Designing a nanobody against UbiT

The target is the ubiquinone biosynthesis accessory factor UbiT from Alteromonadaceae.

Target sequence: MLTRLKRSLVKEMPRVLSLPAKYCPFSLQSLVIEKALAVSFAEAIEDGDLDFLEQRHLKLTVSDLNASWYITFSQQKLQVQAKADTVDVSFSGELNDFVLMMGRQEDPDTLFFQRRLKIEGDTELGLELKNLLDNLDIDDLPNWVKAALTQSAELVAQYQPA

Starting nanobody, numbered sequentially along the chain: QVKLQESGGGLVQPGGSLRLSCASSVPLSSFDAVGWYRQAPGKQRELVAGIRSDGKTFYADSVKGRFTISRDDAKNTVFLQMNSLTTEDTAVYYCNAAKLKNWFITDYWGQGTQVTVSS

Structure prediction before any mutation:
């Protein structure tokens, strides 16, 4: 019974989360996401590792949430926009696949070969994004971010159908 | 010029088996992954199975336990053994080879071979 509950949570949580994403005003979405990005990438911002996004836009799509965000770097912070005139690189997938990648529970190359994650656009910007994400040290994240990421990634890895 | 040629498709009864082959004009080692996709009428092309150059395999949930992918680098050929076939497996099966560079994929496709499961 507990195993069925955990499997059901992993399977159904993206559908449950899609309702707030659909009906939540973008200004609240951007506020939450910008704060999460500022906390998670604080060291990378100070080190200049995000300068590659200046005057560029990354489109992030979480397909099962039916949500997309445009991310750029300006004035030493990651800014989240609802629209952009250009998309320089696009990164897309379902929520649980992003969780598996970020929580280090699955080899990203496998997720891309399975077409569960997809990147399109400028290959030089894609390389910079890959290097940024590969070098992100989960142990340097705030404890609440680290705990949420590792616990959700372990649940997804254990209870998601293959 | 990379060319992939499928063979082994055909008509089979439910519960039957087929073995698909895909011959490559270049060494399979030049790709990071090879595999099989399928497309049923009116549906999008979907992954069936893949095998990476390091030997790691992956399968769609709908075929796990019934299908087995393998490769023979000496023959430049990738195989798909399909057991316990059902009518839901009826589709055109495409051989795929992929190169991955910094998460960007370059795909090469075969022409496809029809598999029909019908009583």
């Amino acid at each position: 019974m507990l195993t069925r509950l955990k499997r059901s949570l992993v399977k159904e949580m993206p559908r449950v989360l899609s309702l707030p994403a659909k009906y939540c005003p973008f200004s609240l979405q951007s506020l939450v996401i910008e704060k999460a990005l500022a906390v998670s990438f604080a060291e990378a911002i100070e080190d200049g590792d995000l300068d590659f996004l200046e005057q560029r836009h990354l489109k992030l799509t979480v397909s099962d949430l039916n949500a997309s965000w445009y991310i750029t770097f300006s004035q030493q912070k990651l800014q989240v926009q609802a629209k952009a005139d250009t998309v320089d690189v696009s990164f897309s997938g379902e929520l649980n696949d992003f969780v598996l990648m970020m929580g280090r529970q699955e080899d990203p190359d496998t997720l891309f070969f399975q077409r569960r994650l997809k990147i399109e656009g400028d290959t030089e910007l894609g390389l910079e994004l890959k290097n940024l994400l590969d070098n992100l040290d989960i142990d340097d994240l705030p404890n609440w971010v680290k705990a949420a990421l590792t616990q959700s990634a372990e649940l997804v890895a254990q209870y998601q159908p293959a | 010029q990379v060319k992939l040629q499928e063979s082994g498709g055909g008509l089979v009864q439910p519960g039957g088996s087929l073995r698909l082959s895909c011959a490559s004009s270049v060494p399979l080692s030049s790709f990071d992954a090879v595999g099989w996709y399928r497309q049923a009428p009116g549906k999008q092309r979907e992954l069936v199975a893949g095998i990476r150059s390091d030997g790691k395999t992956f399968y769609a949930d709908s075929v796990k336990g019934r299908f087995t992918i393998s490769r023979d680098d000496a023959k430049n050929t990738v195989f798909l053994q399909m057991n316990s076939l059902t009518t839901e497996d009826t589709a055109v099966y495409y051989c795929n080879a992929a190169k991955l560079k910094n998460w960007f994929i370059t795909d090469y496709w075969g022409q496809g071979t029809q598999v029909t499961v019908s009583s």

All structures and binding outcomes here are computer predictions, not measurements.

1. The first mutant changes arginine 52 to phenylalanine and lysine 56 to arginine in CDR2, and isoleucine 105 to threonine in CDR3. Predicted affinity falls. The salt bridges from positions 52 and 56 to the target's Asp107 and Glu106 disappear. Thr105 only grazes the target's Phe112 and Arg115, where isoleucine rested against both and against Phe113, and the binder's framework Tyr37 loses its hydrogen bond to Arg115. Any of these losses could contribute, and the starting design remains the current lead.

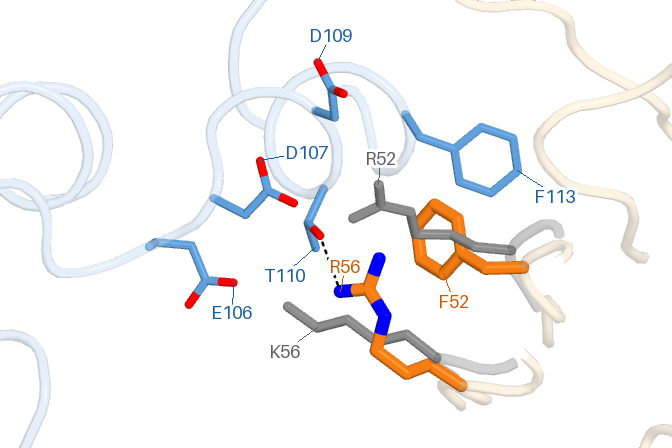
Arginine 52 to phenylalanine and lysine 56 to arginine near the target's Glu106, Asp107, Thr110 and Phe113, with old side chains gray, new ones orange and target residues blue. The close-ups each come from a single predicted structure, whose polar contacts are dashed; the text goes by what most predictions agree on, which may be fewer bonds.

2. Changing aspartate 32 to threonine in CDR1, with asparagine 102 to glycine and isoleucine 105 to arginine in CDR3, lowers predicted affinity sharply. No reliable bound structure emerges. In the current lead, Asp32 touches the target's Phe113 and Asn102 its Leu127. Arg105 would bring a positive charge beside the target's Arg115, a plausible but unproven source of trouble.

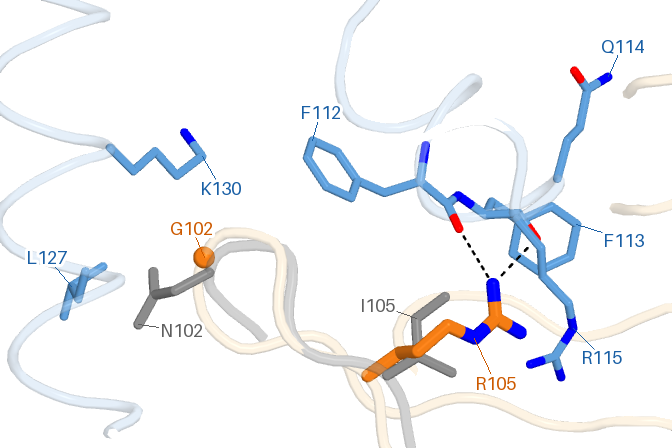
Isoleucine 105 to arginine and asparagine 102 to glycine, with the target's Phe112, Phe113, Arg115 and Leu127.

3. Two CDR1 swaps, aspartate 32 to isoleucine and alanine 33 to leucine, bring a steep fall in predicted affinity. Both original residues lie against the target's Phe113, and the mutant has no dependable placement. Hydrophobic side chains generally suit an aromatic ring, but this pair may be too bulky for the space.

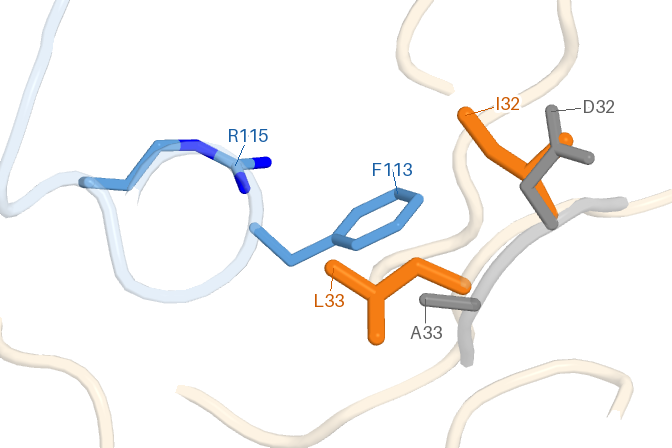
Alanine 33 to leucine and aspartate 32 to isoleucine, laid onto the earlier pose beside the target's Phe113 and Arg115.

4. This mutant takes phenylalanine 58 to leucine in CDR2, and tryptophan 103 to phenylalanine and isoleucine 105 to aspartate in CDR3. Predicted affinity falls far, and the binding position becomes uncertain. In the current lead, Phe58 covers the target's Phe113 and Gln114, while Trp103 meets its Pro108, Phe112, Lys130 and Leu133. Shrinking both and placing a charge beside the target's phenylalanines probably sacrifices nonpolar contact.

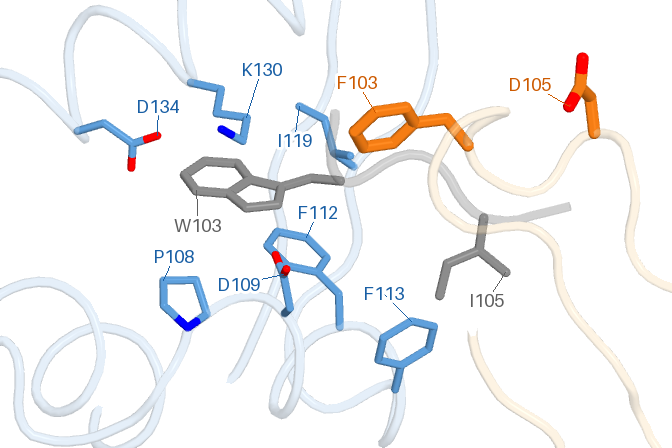
Tryptophan 103 to phenylalanine and isoleucine 105 to aspartate, laid onto the earlier pose near the target's Pro108, Phe112, Phe113 and Lys130.

5. A single swap at the base of CDR3, asparagine 96 to isoleucine, causes a large fall in predicted affinity. Either side chain only brushes the target's Arg115. Elsewhere, however, the binder's Asp32 and Arg52 lose touch with the target's Phe113, and Lys56 loses its hydrogen bond to Thr110. The small polar asparagine may help to position the surrounding loops.

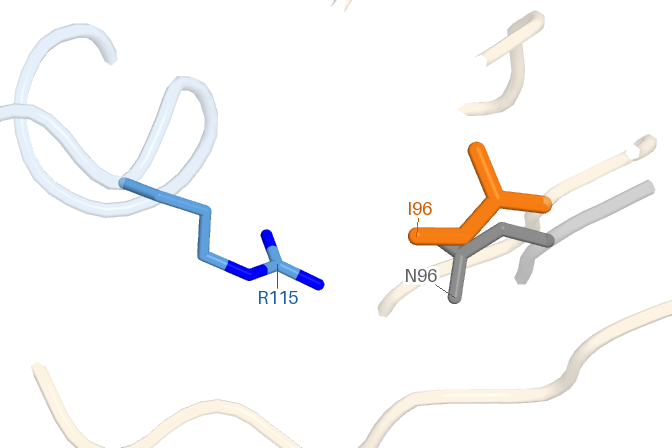
Asparagine 96 to isoleucine beside the target's Arg115.

6. With arginine 52 changed to isoleucine and isoleucine 105 to leucine, predicted affinity rises. Ile52 gives up the salt bridge to the target's Asp107 and the hydrogen bond to Thr110, but sits snugly against Thr110 and Phe113. Leu105 keeps contact with the target's Phe113 and Arg115, though not Phe112. Neither swap can take sole credit, but the salt bridge appears dispensable. This mutant becomes the current lead.

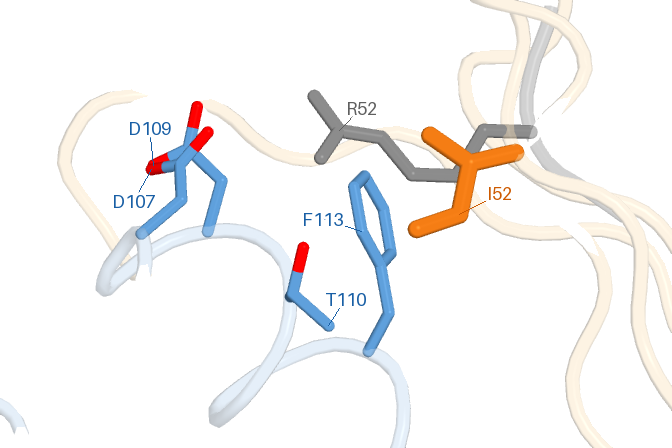
Arginine 52 to isoleucine, with the target's Asp107, Thr110 and Phe113.

7. Alanine 33 to valine, alone, raises predicted affinity. Like alanine, valine contacts the target's Phe113, and its extra methyl groups probably fill the space beside the ring more fully. The binder's Leu105 slips off that ring, while its framework Lys64 gains a hydrogen bond to the backbone of the target's Ala162. Val33 joins the current lead.

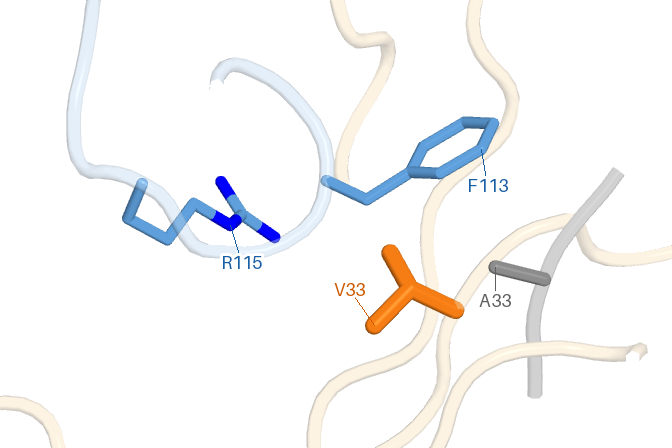
Alanine 33 to valine near the target's Phe113 and Arg115.

8. Next comes tryptophan 103 to tyrosine, and predicted affinity falls steeply. In the current lead, tryptophan reaches the target's Phe91, Met101 and Leu133 as well as Pro108, Phe112 and Lys130. Tyrosine keeps the latter group, touches Ile119 and hydrogen-bonds to Asp134. In this setting, the new bond apparently cannot make up for the lost hydrophobic contact.

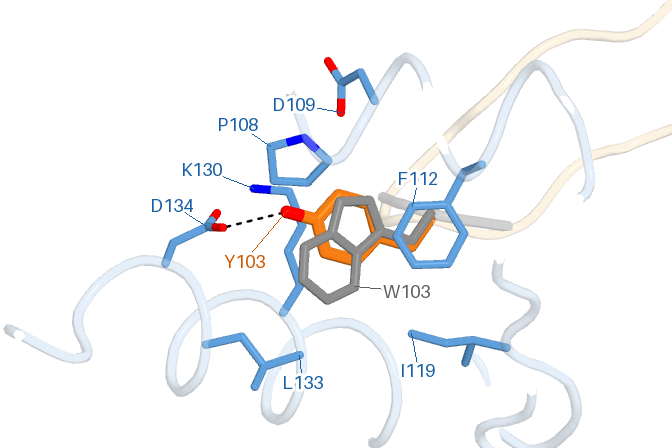
Tryptophan 103 to tyrosine among the target's Pro108, Phe112, Ile119, Lys130, Leu133 and Asp134.

9. Pairing phenylalanine 58 to tyrosine with tryptophan 103 to tyrosine also leaves predicted affinity far below that of the current lead. This time there is no trustworthy complex to inspect. A hydroxyl added to the ring that rests on the target's Gln114 offers no rescue, although the swap at 103 could explain the fall by itself.

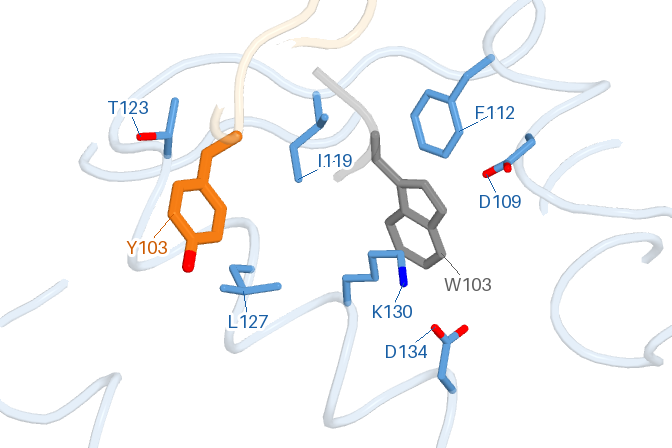
Tryptophan 103 to tyrosine, laid onto the earlier pose near the target's Phe112, Lys130 and Asp134.

10. Three CDR3 swaps follow: phenylalanine 104 to tyrosine, leucine 105 to glutamine and aspartate 107 to tryptophan. Predicted affinity falls heavily, and the mutant finds no convincing position. In the current lead, Phe104 lies along the target's Ile119, Glu120, Thr123 and Gly126, and Leu105 touches its Arg115. The binder's Asp107 forms a salt bridge with that arginine, which tryptophan cannot do, but the damage may be shared.

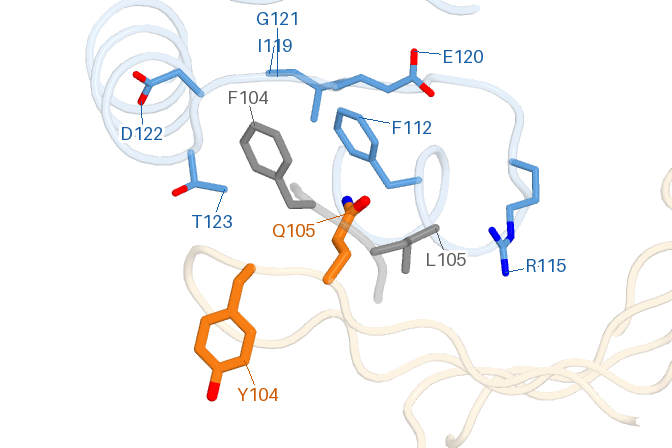
Phenylalanine 104 to tyrosine and leucine 105 to glutamine, laid onto the earlier pose near the target's Arg115, Ile119, Glu120 and Thr123.

11. Valine 34 to alanine in CDR1, lysine 56 to isoleucine in CDR2 and tryptophan 103 to tyrosine together raise predicted affinity. Tyr103 again hydrogen-bonds to the target's Asp134, now while keeping contact with Leu133. The binder's Asn102 gains the target's Gly126 and Lys130, and Phe104 gains Asp122, although the Lys64 hydrogen bond goes. Since tyrosine alone was unfavorable, one or both companion swaps must matter. Neither Ala34 nor Ile56 steadily touches the target, so they may act indirectly, by letting CDR3 settle differently. All three swaps enter the current lead.

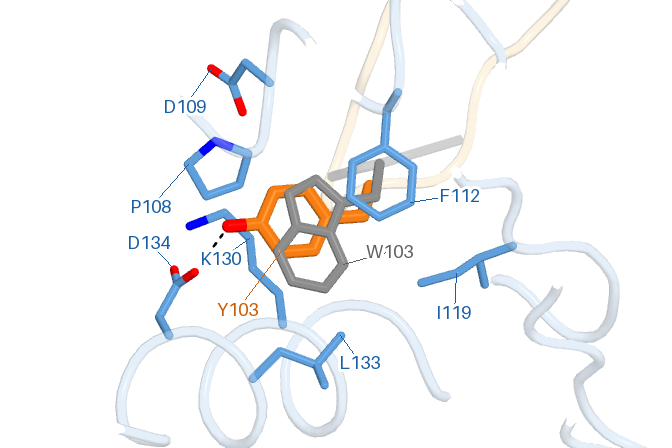
Tryptophan 103 to tyrosine, with the target's Pro108, Phe112, Lys130, Leu133 and Asp134.

12. The next mutant changes phenylalanine 58 to glutamine, asparagine 102 to glutamine and phenylalanine 104 to serine. Predicted affinity falls a long way, leaving the bound arrangement unresolved. Phe104 had spread over the target's loop and helix from Ile119 to Thr123 and at Gly126, a surface that a small serine could hardly cover. The ring against the target's Gln114 goes too, so the causes cannot be separated.

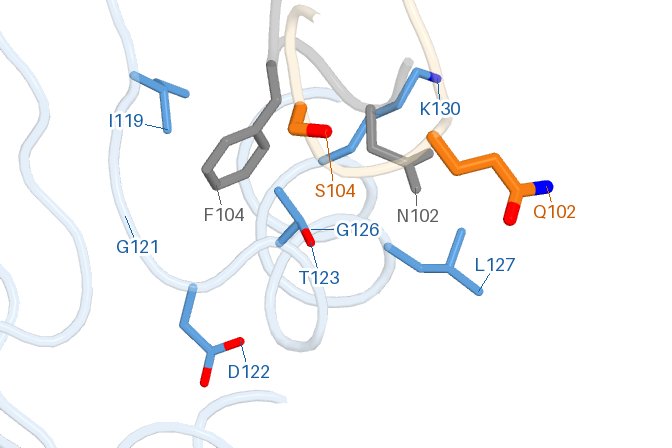
Phenylalanine 104 to serine and asparagine 102 to glutamine, laid onto the earlier pose near the target's Ile119, Thr123, Gly126 and Lys130.

13. On its own, tyrosine 103 to glycine produces a large fall in predicted affinity. The hydrogen bond to the target's Asp134 and the contacts with Pro108, Phe112, Lys130 and Leu133 give way to a faint touch on Leu127. The binder's Leu100 and Asn102 also lose contacts, suggesting that the ring anchors this stretch of CDR3.

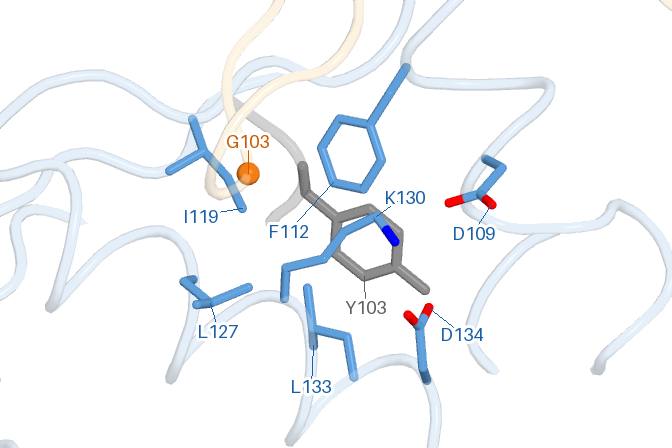
Tyrosine 103 to glycine, with the target's Phe112, Leu127, Lys130, Leu133 and Asp134.

14. Predicted affinity falls sharply when phenylalanine 58 goes to valine and CDR3's alanine 98 to isoleucine. The mutant cannot be placed with confidence. Valine may be too short to reach the target's Gln114, or isoleucine too large for a position where alanine just skims the target's Arg115.

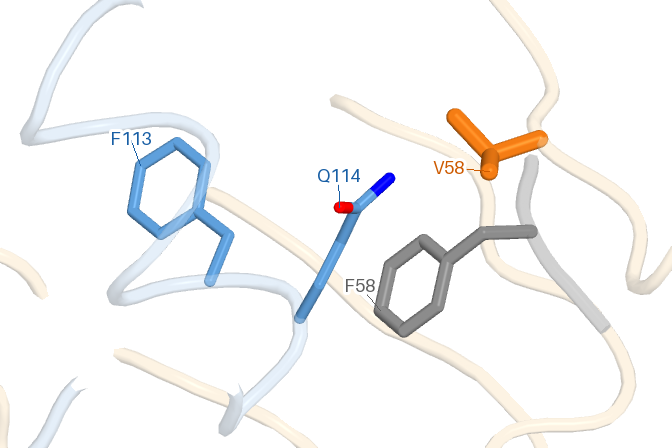
Phenylalanine 58 to valine beside the target's Phe113 and Gln114.

15. Changing valine 33 to isoleucine and tyrosine 103 back to tryptophan lowers predicted affinity greatly. Ile33 still meets the target's Phe113, and tryptophan regains Phe91 but loses the hydrogen bond to Asp134. The binder's Leu100 parts from the target's Phe112, and Asn102 from Gly126 and Lys130. Tyrosine may now fit the loop better, or Ile33 may crowd its site.

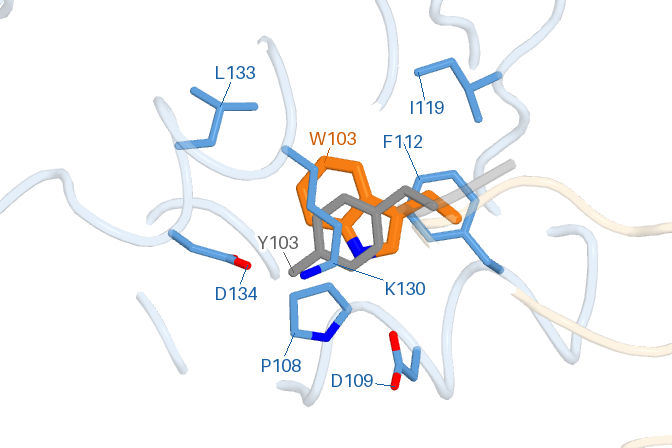
Tyrosine 103 to tryptophan among the target's Pro108, Phe112, Lys130, Leu133 and Asp134.

16. Phenylalanine 58 to threonine, combined with asparagine 102 to histidine, sends predicted affinity far down. No credible complex results. Threonine offers less surface to the target's Gln114, and histidine puts a ring where the compact asparagine fits against the target's Gly126, Leu127 and Lys130. Either could be responsible.

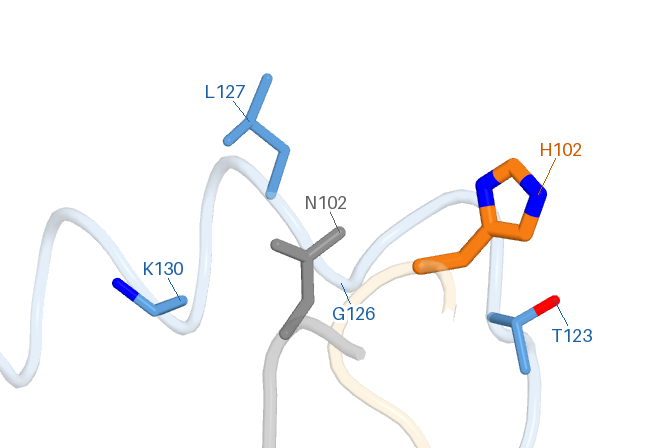
Asparagine 102 to histidine, laid onto the earlier pose near the target's Gly126, Leu127 and Lys130.

17. For alanine 98 to proline with tyrosine 103 to arginine, the fall in predicted affinity is again large, and the binding mode is unclear. Arginine could in principle pair with the target's Asp134, but it would bring a charge close to Lys130 and the nonpolar Phe112 and Leu133. Proline may also distort the CDR3 backbone.

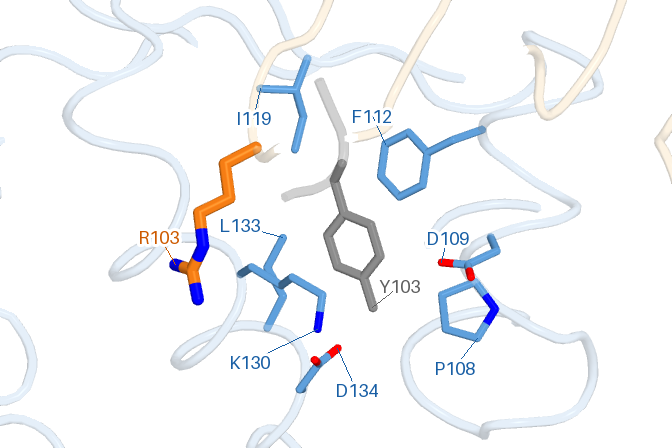
Tyrosine 103 to arginine, laid onto the earlier pose near the target's Phe112, Lys130, Leu133 and Asp134.

18. The single CDR3 swap leucine 100 to arginine makes predicted affinity fall steeply, with no well-defined complex remaining. Leucine nestles against the target's Asp109, Phe112 and Phe113. Although the aspartate might seem to invite a positive partner, the aromatic rings appear to favor a compact hydrophobic one.

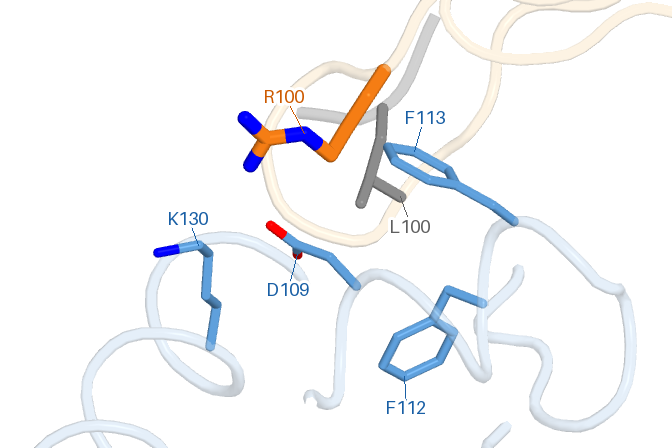
Leucine 100 to arginine near the target's Asp109, Phe112 and Phe113.

The best design is mutant 11, which carries Val33, Ala34, Ile52, Ile56, Tyr103 and Leu105. Its predicted affinity is far above that of the starting nanobody, and its interface is modelled with confidence.

Final sequence: QVKLQESGGGLVQPGGSLRLSCASSVPLSSFDVAGWYRQAPGKQRELVAGIISDGITFYADSVKGRFTISRDDAKNTVFLQMNSLTTEDTAVYYCNAAKLKNYFLTDYWGQGTQVTVSS

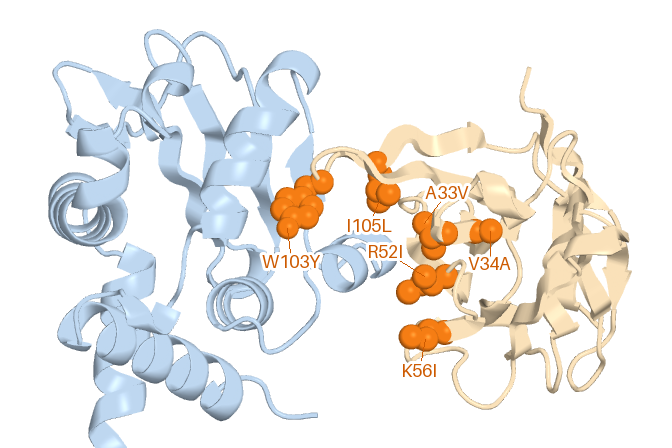
The whole final complex, with the target pale blue, the binder pale orange and side chains that differ from the start as orange spheres.

The predictions favor a binder that covers the target's Phe112 and Phe113 with nonpolar side chains of moderate size. Val33, Ile52 and Leu100 do this, with Asp32 alongside and Phe58 against the target's Gln114. The target's Arg115 is met by a salt bridge from the binder's Asp107, hydrogen bonds from Tyr37 and Asn96, and the side chain of Leu105.

At the tip of CDR3, they favor a compact Asn102 against the helix around the target's Leu127, Phe104 along the stretch from Ile119 to Gly126, and an aromatic anchor at 103 between the target's Pro108, Phe112, Lys130 and Leu133. Tyrosine there adds a hydrogen bond to Asp134, but is favored over tryptophan only in the design that also has Ala34 and Ile56.

The clearest swaps to avoid are isoleucine at 96, arginine at 100 and glycine at 103. Replacing Phe58, going beyond valine at 33, enlarging Ala98 and putting polar or charged residues at 105 also accompany falls in predicted affinity, though always alongside other swaps.